# Design review: a nanobody against Micrococcales acylphosphatase

A phenylalanine stands out on one β-strand of Micrococcales acylphosphatase, its aromatic ring following directly on a run of arginines. This small protein is the target, and the binder is a nanobody (VHH). All structures and binding effects described here are computed rather than measured, so they may be mistaken.

Target sequence: MTATDRIRRRFVVHGSVQGVGFRMAAAHEARRLGVAGSVRNRVDGTVEAEVEGTADAVRAMDAWLAQGPPSARVDRVDAAEAEPRGDEGFRIA

Starting nanobody: EVQLVESGGGLVQPGGSLTLSCAASGFTFSDDFMAWYRQAPGKKRELVAGISAGGVERYMDSVKGRFTISRDNAKNSVYLQMNSLRAEDTAVYYCARIEYSGGRPSISGISWGQGTLVTVSS

Structure prediction before any mutation:
Amino acid sequence: MTATDRIRRRFVVHGSVQGVGFRMAAAHEARRLGVAGSVRNRVDGTVEAEVEGTADAVRAMDAWLAQGPPSARVDRVDAAEAEPRGDEGFRIA
Amino acid sequence: EVQLVESGGGLVQPGGSLTLSCAASGFTFSDDFMAWYRQAPGKKRELVAGISAGGVERYMDSVKGRFTISRDNAKNSVYLQMNSLRAEDTAVYYCARIEYSGGRPSISGISWGQGTLVTVSS
Repeated sequence: MTATDRIRRRFVVHGSVQGVGFRMAAAHEARRLGVAGSVRNRVDGTVEAEVEGTADAVRAMDAWLAQGPPSARVDRVDAAEAEPRGDEGFRIA
Repeated sequence: EVQLVESGGGLVQPGGSLTLSCAASGFTFSDDFMAWYRQAPGKKRELVAGISAGGVERYMDSVKGRFTISRDNAKNSVYLQMNSLRAEDTAVYYCARIEYSGGRPSISGISWGQGTLVTVSS
């Protein structure tokens, strides 16, 4: 993947993932990797993250989401392609 | 030297099954996140499935329920069982390795295999 391409992916993280600092940890990791987007709790108990950046950075964030912080138990991550939106920074929603 | 060698691709009818294999060498396999990506002609390379060192599986919505990823650390191998194949699954499938350093994924530690072609056609 060339440096000129940005991609965006949406992830839905299943498990014991709410109320355990997941969104804060995700935002910290996203900033370290230089990806943009957002993370939010869903009403069904999952965490949704949209992640945008270089292909390599998004793939690294993907791998992190499958582990999560030590306080979480990640059981499964669903992923879908999304269109880049030009987001700046990474926010907790 | 890190090497990832895919095998198991081929021609299959819609509704059929294939098992892809990826043999890995040149690194400590058990600590890394492993994944399958695919690329159809004229399209971007997309995630298909991933599996963490701890065995947490991840799937794209379009393959969930049809594909299963697994790893065998004793054999330094990762597998993709593909069932109920559709024409839209036709692509070159790539094994990918994401290296961890200090417990965190490394952007510079991403390695790719050369790919194996899967064609789903009657």

Residues are numbered sequentially along each chain, not by an antibody scheme. Each mutant is built from and compared with the reference, meaning the best design so far. The first reference is the starting nanobody, which has no reliably modelled position on the target.

## 1. Glu57→Lys

Glu57→Lys is flagged for a possible loss of predicted affinity. The change reverses a charge in the binder's CDR2. Neither version settles convincingly on the target, so no contact explains the loss, and Glu57 stays.

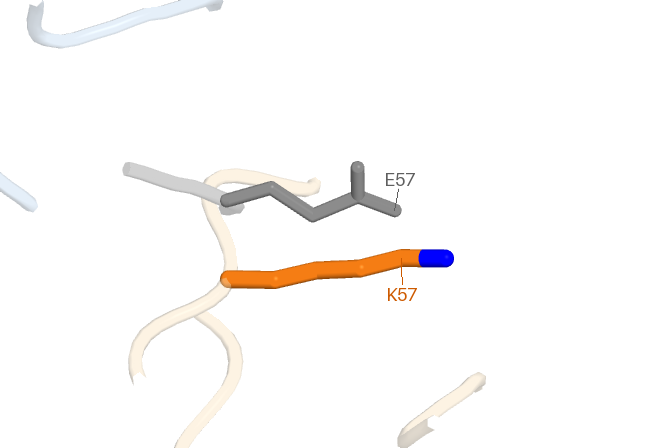
Glu57→Lys, with the old side chain in gray and the new in orange; target residues, blue in the close-ups, are too distant to appear here. Here and below, any dashes link polar atoms that lie close in one sampled model; the text follows the consensus of the predictions, so the two can differ.

## 2. Ile98→Phe/Arg104→Tyr

Binding after Ile98→Phe/Arg104→Tyr is predicted to be weaker. Both changes put aromatic rings into CDR3, and the second also removes a positive charge. The binder's placement remains uncertain, and neither change can be blamed separately. Both are dropped.

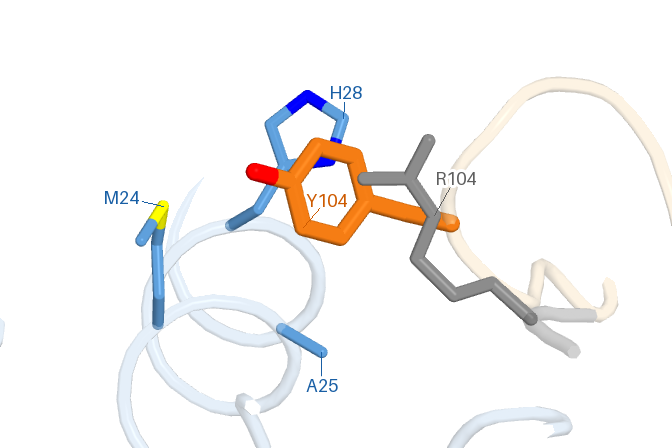
Arg104→Tyr near target Met24, Ala25 and His28, with the old binder overlaid on the new pose.

## 3. Ile110→Ala

The computed binding outlook for Ile110→Ala is likely negative. Alanine trims a branched hydrophobic side chain in CDR3 to a methyl group. Without a dependable complex, the loss cannot be traced to a particular contact. The reference keeps isoleucine.

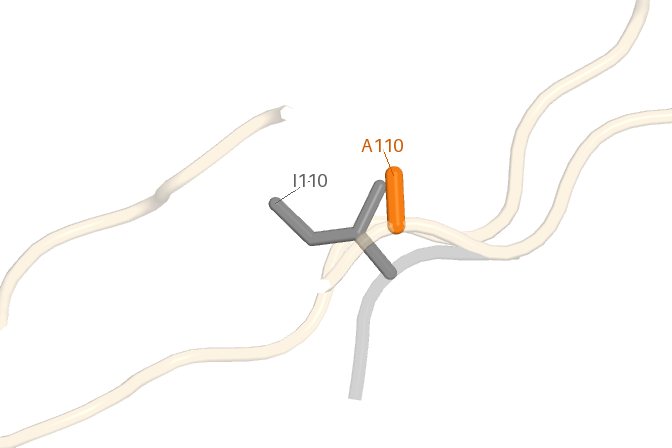
Ile110→Ala, with the old binder overlaid on the new pose and no target residue near enough to draw.

## 4. Arg58→Lys/Ile98→Val

Arg58→Lys/Ile98→Val is predicted to weaken binding to the target. Both changes are conservative: CDR2 keeps its positive charge at 58, and CDR3 keeps a branched, though smaller, side chain at 98. No trustworthy interface emerges to explain the result, and the pair is set aside.

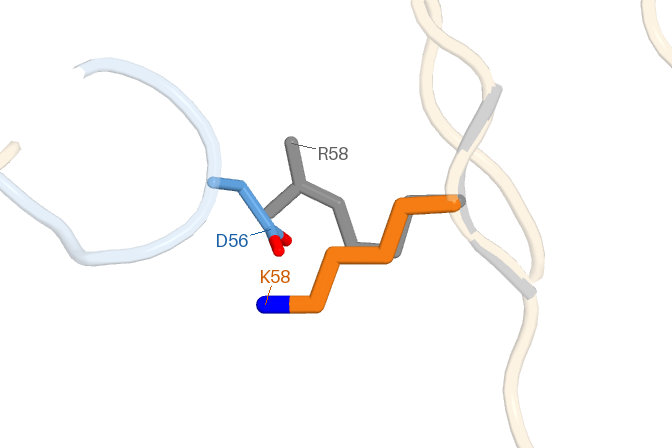
Arg58→Lys near target Asp56, with the old binder superposed on the new pose.

## 5. Ser52→Ile/Ile107→Arg

The prediction for Ser52→Ile/Ile107→Arg points to a possible affinity loss. A small polar residue in CDR2 becomes hydrophobic, while a hydrophobic residue in CDR3 becomes charged. How the binder sits is still unresolved, and this mutant cannot separate the two effects. Neither change is kept.

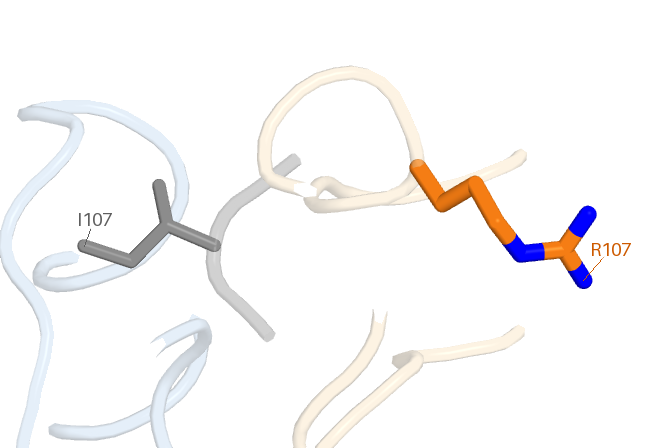
Ile107→Arg, with the old binder superposed on the new pose and no target residue within drawing range.

## 6. Ser52→Leu

With Ser52→Leu, modelled binding is weaker. Like isoleucine, leucine replaces the CDR2 hydroxyl with hydrocarbon bulk, this time as the only change. A larger nonpolar residue may suit this position poorly, though there are no credible contacts to show why. Ser52 stays.

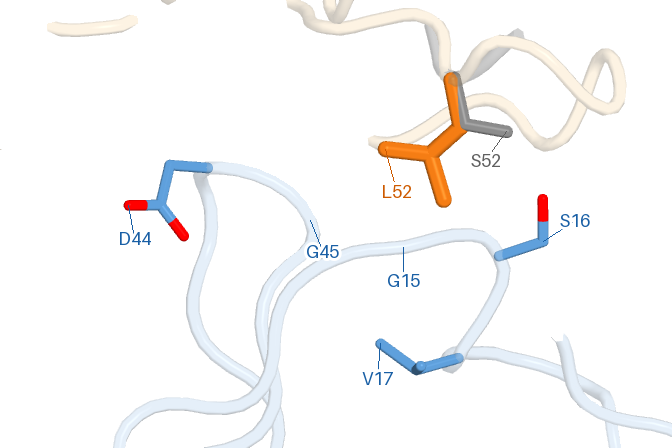
Ser52→Leu with target Gly15, Ser16, Val17, Asp44 and Gly45, the old binder overlaid on the new pose.

## 7. Glu57→Trp/Arg104→Asp

For Glu57→Trp/Arg104→Asp, the predicted effect on binding is likely unfavorable. CDR2 exchanges an acid for a large aromatic ring, and a CDR3 charge flips from positive to negative. The complex is too uncertain to supply a reason, and the reference stands.

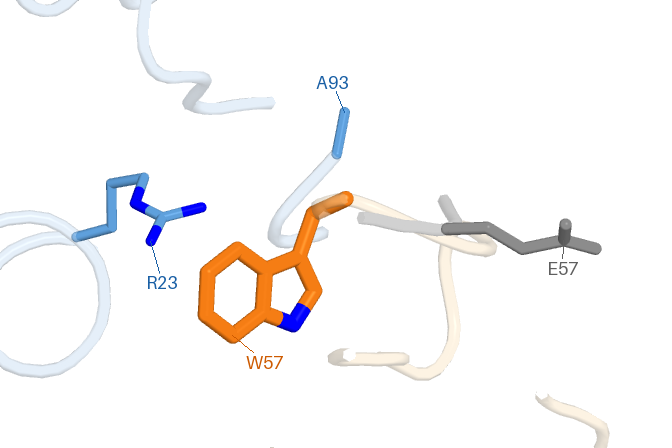
Glu57→Trp with target Arg23 and Ala93, the old binder superposed on the new pose.

## 8. Ile107→Tyr

Ile107→Tyr is expected to weaken binding. Tyrosine brings a broader, flatter side chain and a hydroxyl to CDR3, but the binder still finds no well-defined seat on the target. The cause remains open, and the change is dropped.

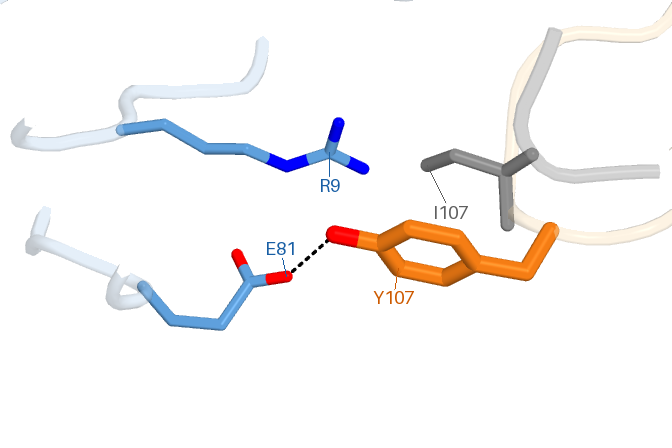
Ile107→Tyr near target Arg9 and Glu81, with the old binder overlaid on the new pose.

## 9. Ile107→Arg

Ile107→Arg is flagged for a possible drop in computed affinity. This isolates one change from mutant 5 and shows that it is unfavorable even with Ser52 intact. Isoleucine now outperforms both tyrosine and arginine, which suggests a preference for an aliphatic side chain, although no reliable geometry supports that inference here. The starting design remains the reference.

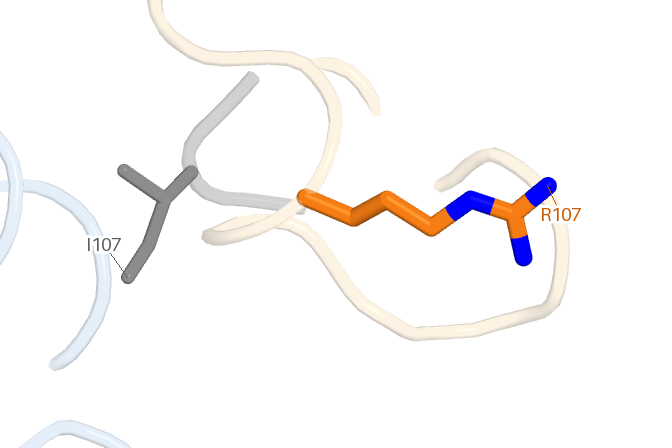
Ile107→Arg, with the old binder overlaid on the new pose and no target residue close enough to show.

## 10. Arg58→Tyr

Binding after Arg58→Tyr is predicted to be much stronger. With arginine the binder has no settled position, whereas with tyrosine it adopts a defined one. Tyr58 in CDR2 rests against the target's strand residues Phe11, Val77 and Ala79. It also touches Asp62 on the neighboring target helix and forms a hydrogen bond to it.

The likely reason is that this largely nonpolar patch accepts an uncharged ring more readily than a charged group, which is costly to remove from water. As the only change, Tyr58 earns the credit, and the mutant becomes the reference.

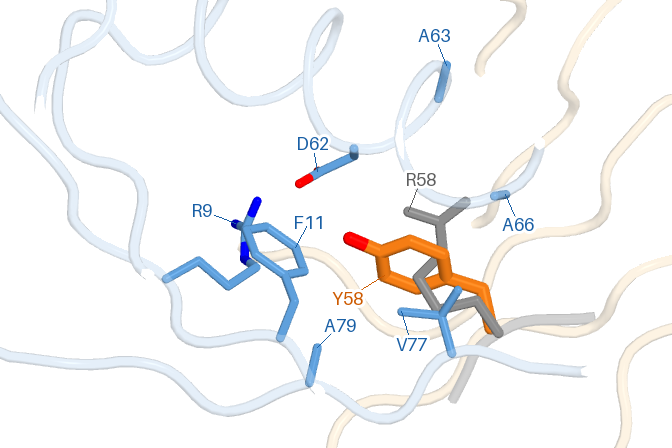
Arg58→Tyr among target Arg9, Phe11, Asp62, Ala63, Ala66, Val77 and Ala79.

## 11. Gly54→Arg/Tyr58→Leu

The computed binding outlook for Gly54→Arg/Tyr58→Leu is strongly positive. Leu58 keeps the packing against target Phe11, Val77 and Ala79, but gives up tyrosine's contact and hydrogen bond with Asp62. Elsewhere in CDR2, Gly54 has no persistent partner on the target, and its replacement Arg54 only grazes target Gln67 and Val74.

The hydrogen bond to Asp62 is evidently dispensable. Leucine may fit the nonpolar patch more comfortably, while replacing glycine may restrict the loop's motion. The changes arrive together, so neither can claim the gain alone. Both are carried into the new reference.

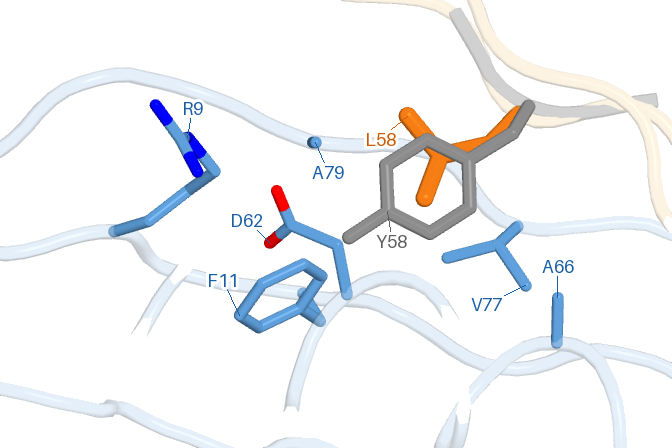
Tyr58→Leu among target Arg9, Phe11, Asp62, Ala66, Val77 and Ala79.

## 12. Phe33→Leu

Phe33→Leu weakens modelled binding to the target. In the reference, this CDR1 ring lies across Ala63 and Ala66 on the target helix, whereas leucine reaches only Ala63. In CDR3, binder Ile98 also loses its contact with target Arg59, and binder Ile110 its contact with target Asp56.

The small alanines probably leave a shallow surface that a broad ring covers well, and that fit may help seat CDR3 on the same helix. Phe33 is retained.

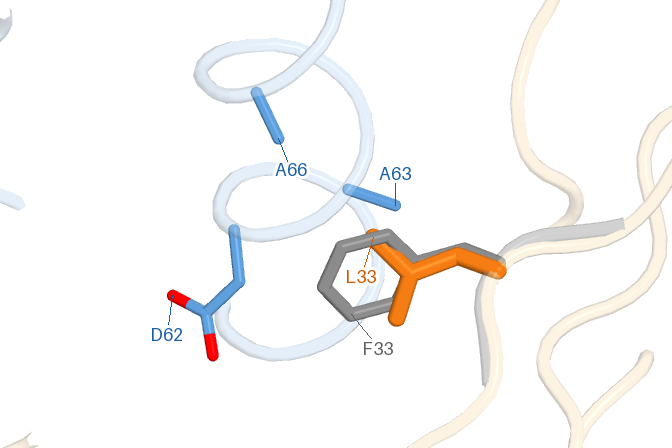
Phe33→Leu beside target Asp62, Ala63 and Ala66.

## 13. Glu57→His

Glu57→His registers as possibly neutral for predicted affinity. Either residue forms a main-chain hydrogen bond with the backbone of target Val77, which plausibly explains why the side chain can be exchanged. Binder Leu58 picks up a contact with target Asp62, without evident benefit.

The earlier losses involving lysine and tryptophan at 57 come from a binder with no defined placement, so they say little about this interface. The reference keeps Glu57.

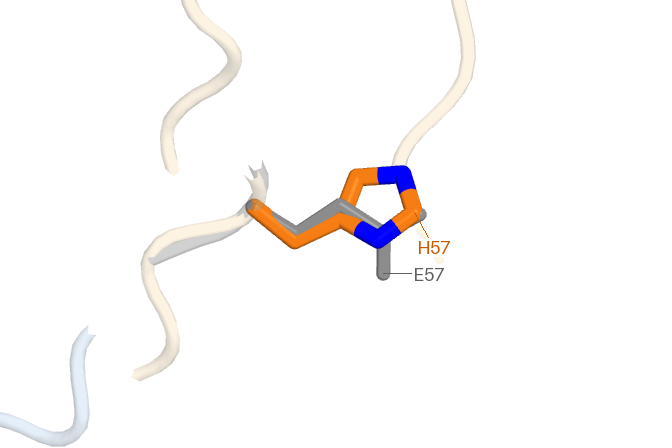
Glu57→His, with no target residue near enough to be drawn.

## 14. Pro105→Ile

Predicted binding after Pro105→Ile is about the same. Both CDR3 residues hydrogen-bond through their backbone to target Arg32 and sit against target Ala60 and Trp64. Isoleucine additionally reaches Ala63, and binder Phe33 and Leu58 both gain contact with target Asp62.

In exchange, Leu58 leaves target Ala79, and binder Tyr100 loses its packing against target Ala63 and its hydrogen bond to that residue's backbone. The gains and losses appear to cancel, and Pro105 stays.

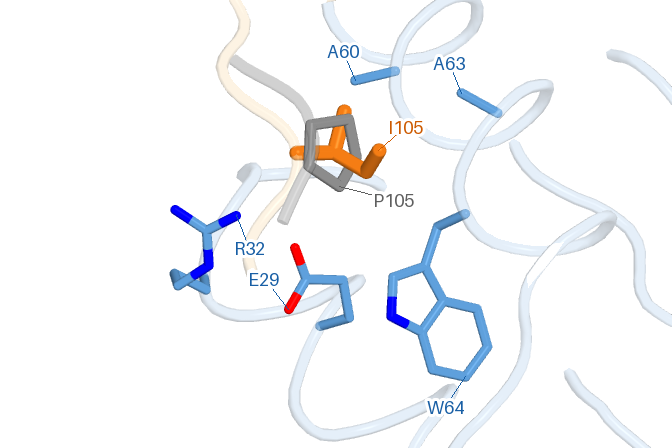
Pro105→Ile with target Glu29, Arg32, Ala60, Ala63 and Trp64.

## 15. Leu58→Lys

For Leu58→Lys, the predicted binding outlook is strongly negative. Lysine still touches target Phe11 and Val77, and it engages Asp62 through packing, a salt bridge and a hydrogen bond to the backbone. It loses target Ala79, however, and binder Asp61 no longer rests against target Ala80.

The new polar bonds probably fail to repay the cost of bringing a charge into a nonpolar patch. Losing Ala79 is unlikely to be the whole cause, since mutant 14 tolerates that. This reading fits the series at 58: tyrosine and leucine appear in improved designs, while arginine and lysine fare poorly. Leu58 is kept.

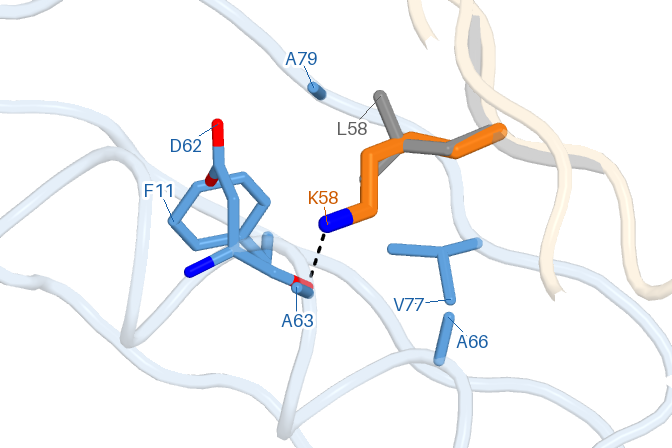
Leu58→Lys among target Phe11, Asp62, Ala63, Ala66, Val77 and Ala79.

## 16. Arg104→Lys

Arg104→Lys leaves computed binding essentially unchanged. Either CDR3 side chain lies against target Arg32, placing positive charges close together. The swap preserves both the packing and any repulsion, so it does not reveal whether removing the charge would help this interface. Arg104 remains.

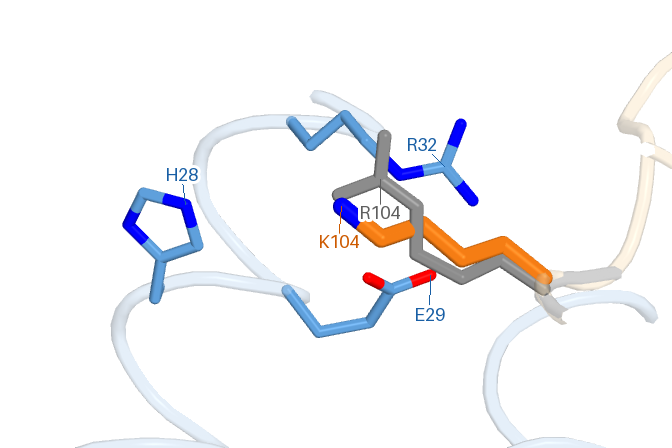
Arg104→Lys beside target His28, Glu29 and Arg32.

## 17. Tyr59→Phe/Tyr100→Asn

Tyr59→Phe/Tyr100→Asn is marked as making little apparent difference to predicted affinity. Binder position 59 bonds backbone to backbone with target Val77 and Ala79, with or without its hydroxyl. In CDR3, Tyr100 contacts target Ala63 and Gln67 and hydrogen-bonds to the Ala63 backbone, while Asn100 replaces all this with a hydrogen bond to Gln67.

Binder Leu58 also loses touch with target Ala79, and binder Ile110 with target Arg59. The new bond may compensate, but the contacts do not fully explain the even result. Neither change is adopted.

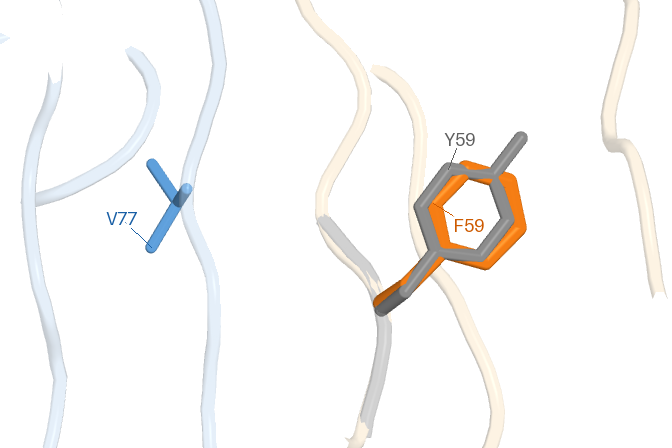
Tyr59→Phe beside target Val77.

## 18. Ile107→Leu

Binding with Ile107→Leu is expected to be much the same. Isoleucine in CDR3 meets target Leu33, Asp56 and Ala57. Leucine keeps the nonpolar partners and loses Asp56, as does binder Ile110. This suggests that covering Leu33 and Ala57 matters more than the exact branching of the side chain. The reference keeps Ile107.

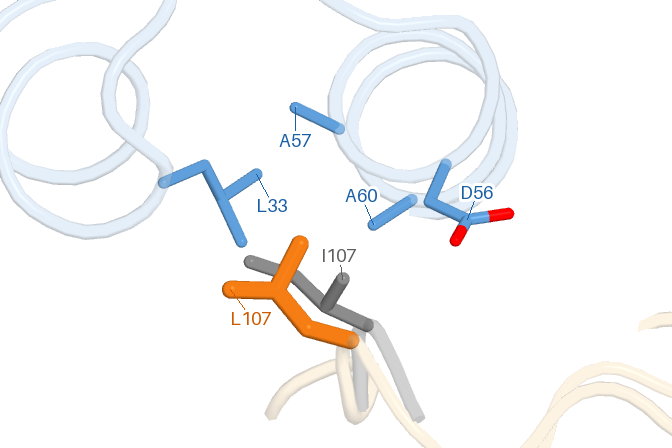
Ile107→Leu with target Leu33, Asp56, Ala57 and Ala60.

## The resulting design

The best design overall is mutant 11, which differs from the start by Gly54→Arg/Arg58→Leu. Its predicted binding is far better than that of the starting nanobody, and its interface is modelled with confidence.

Final sequence: EVQLVESGGGLVQPGGSLTLSCAASGFTFSDDFMAWYRQAPGKKRELVAGISARGVELYMDSVKGRFTISRDNAKNSVYLQMNSLRAEDTAVYYCARIEYSGGRPSISGISWGQGTLVTVSS

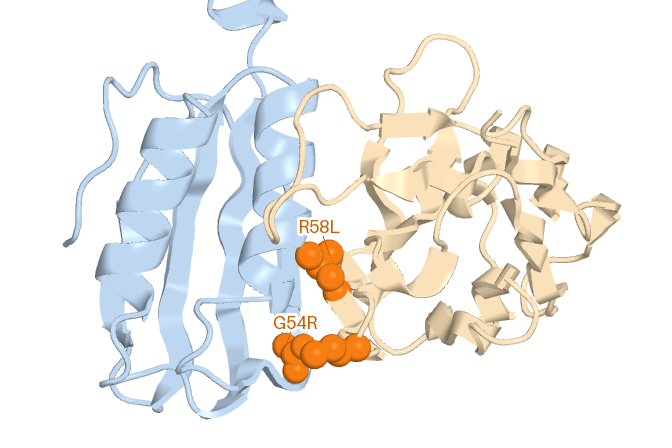
The whole final complex, with the target in pale blue, the binder in pale orange and the changed side chains, Arg54 and Leu58, as orange spheres.

## What this target wants from a binder

Above all, the predictions favor an uncharged, hydrophobic side chain at binder position 58, against target Phe11, Val77 and Ala79. Leucine together with Arg54 is the best combination examined, though the arginine's share is unknown. Around it, binder residues 57, 59 and 61 bond through their backbones to the target strand carrying Val77 and Ala79. That pairing seems to leave some freedom in the side chains, with histidine tolerated at 57 and phenylalanine at 59, the latter alongside Asn100.

On the target's helices, the predictions favor an aromatic ring at binder position 33 over Ala63 and Ala66. They accept proline or isoleucine at 105 against target Ala60 and Trp64, and isoleucine or leucine at 107 against target Leu33 and Ala57. The binder's framework also takes part, with Tyr37 and Trp112 against target Arg59 and Lys64 in a salt bridge with target Asp78, although no mutant tests these positions.

The predictions argue against shrinking Phe33 to leucine and, less firmly because the evidence comes from poorly placed binders, against leucine at 52, tyrosine or arginine at 107, and alanine at 110. What they disfavor most is a positive charge at 58, even one that forms a salt bridge with target Asp62.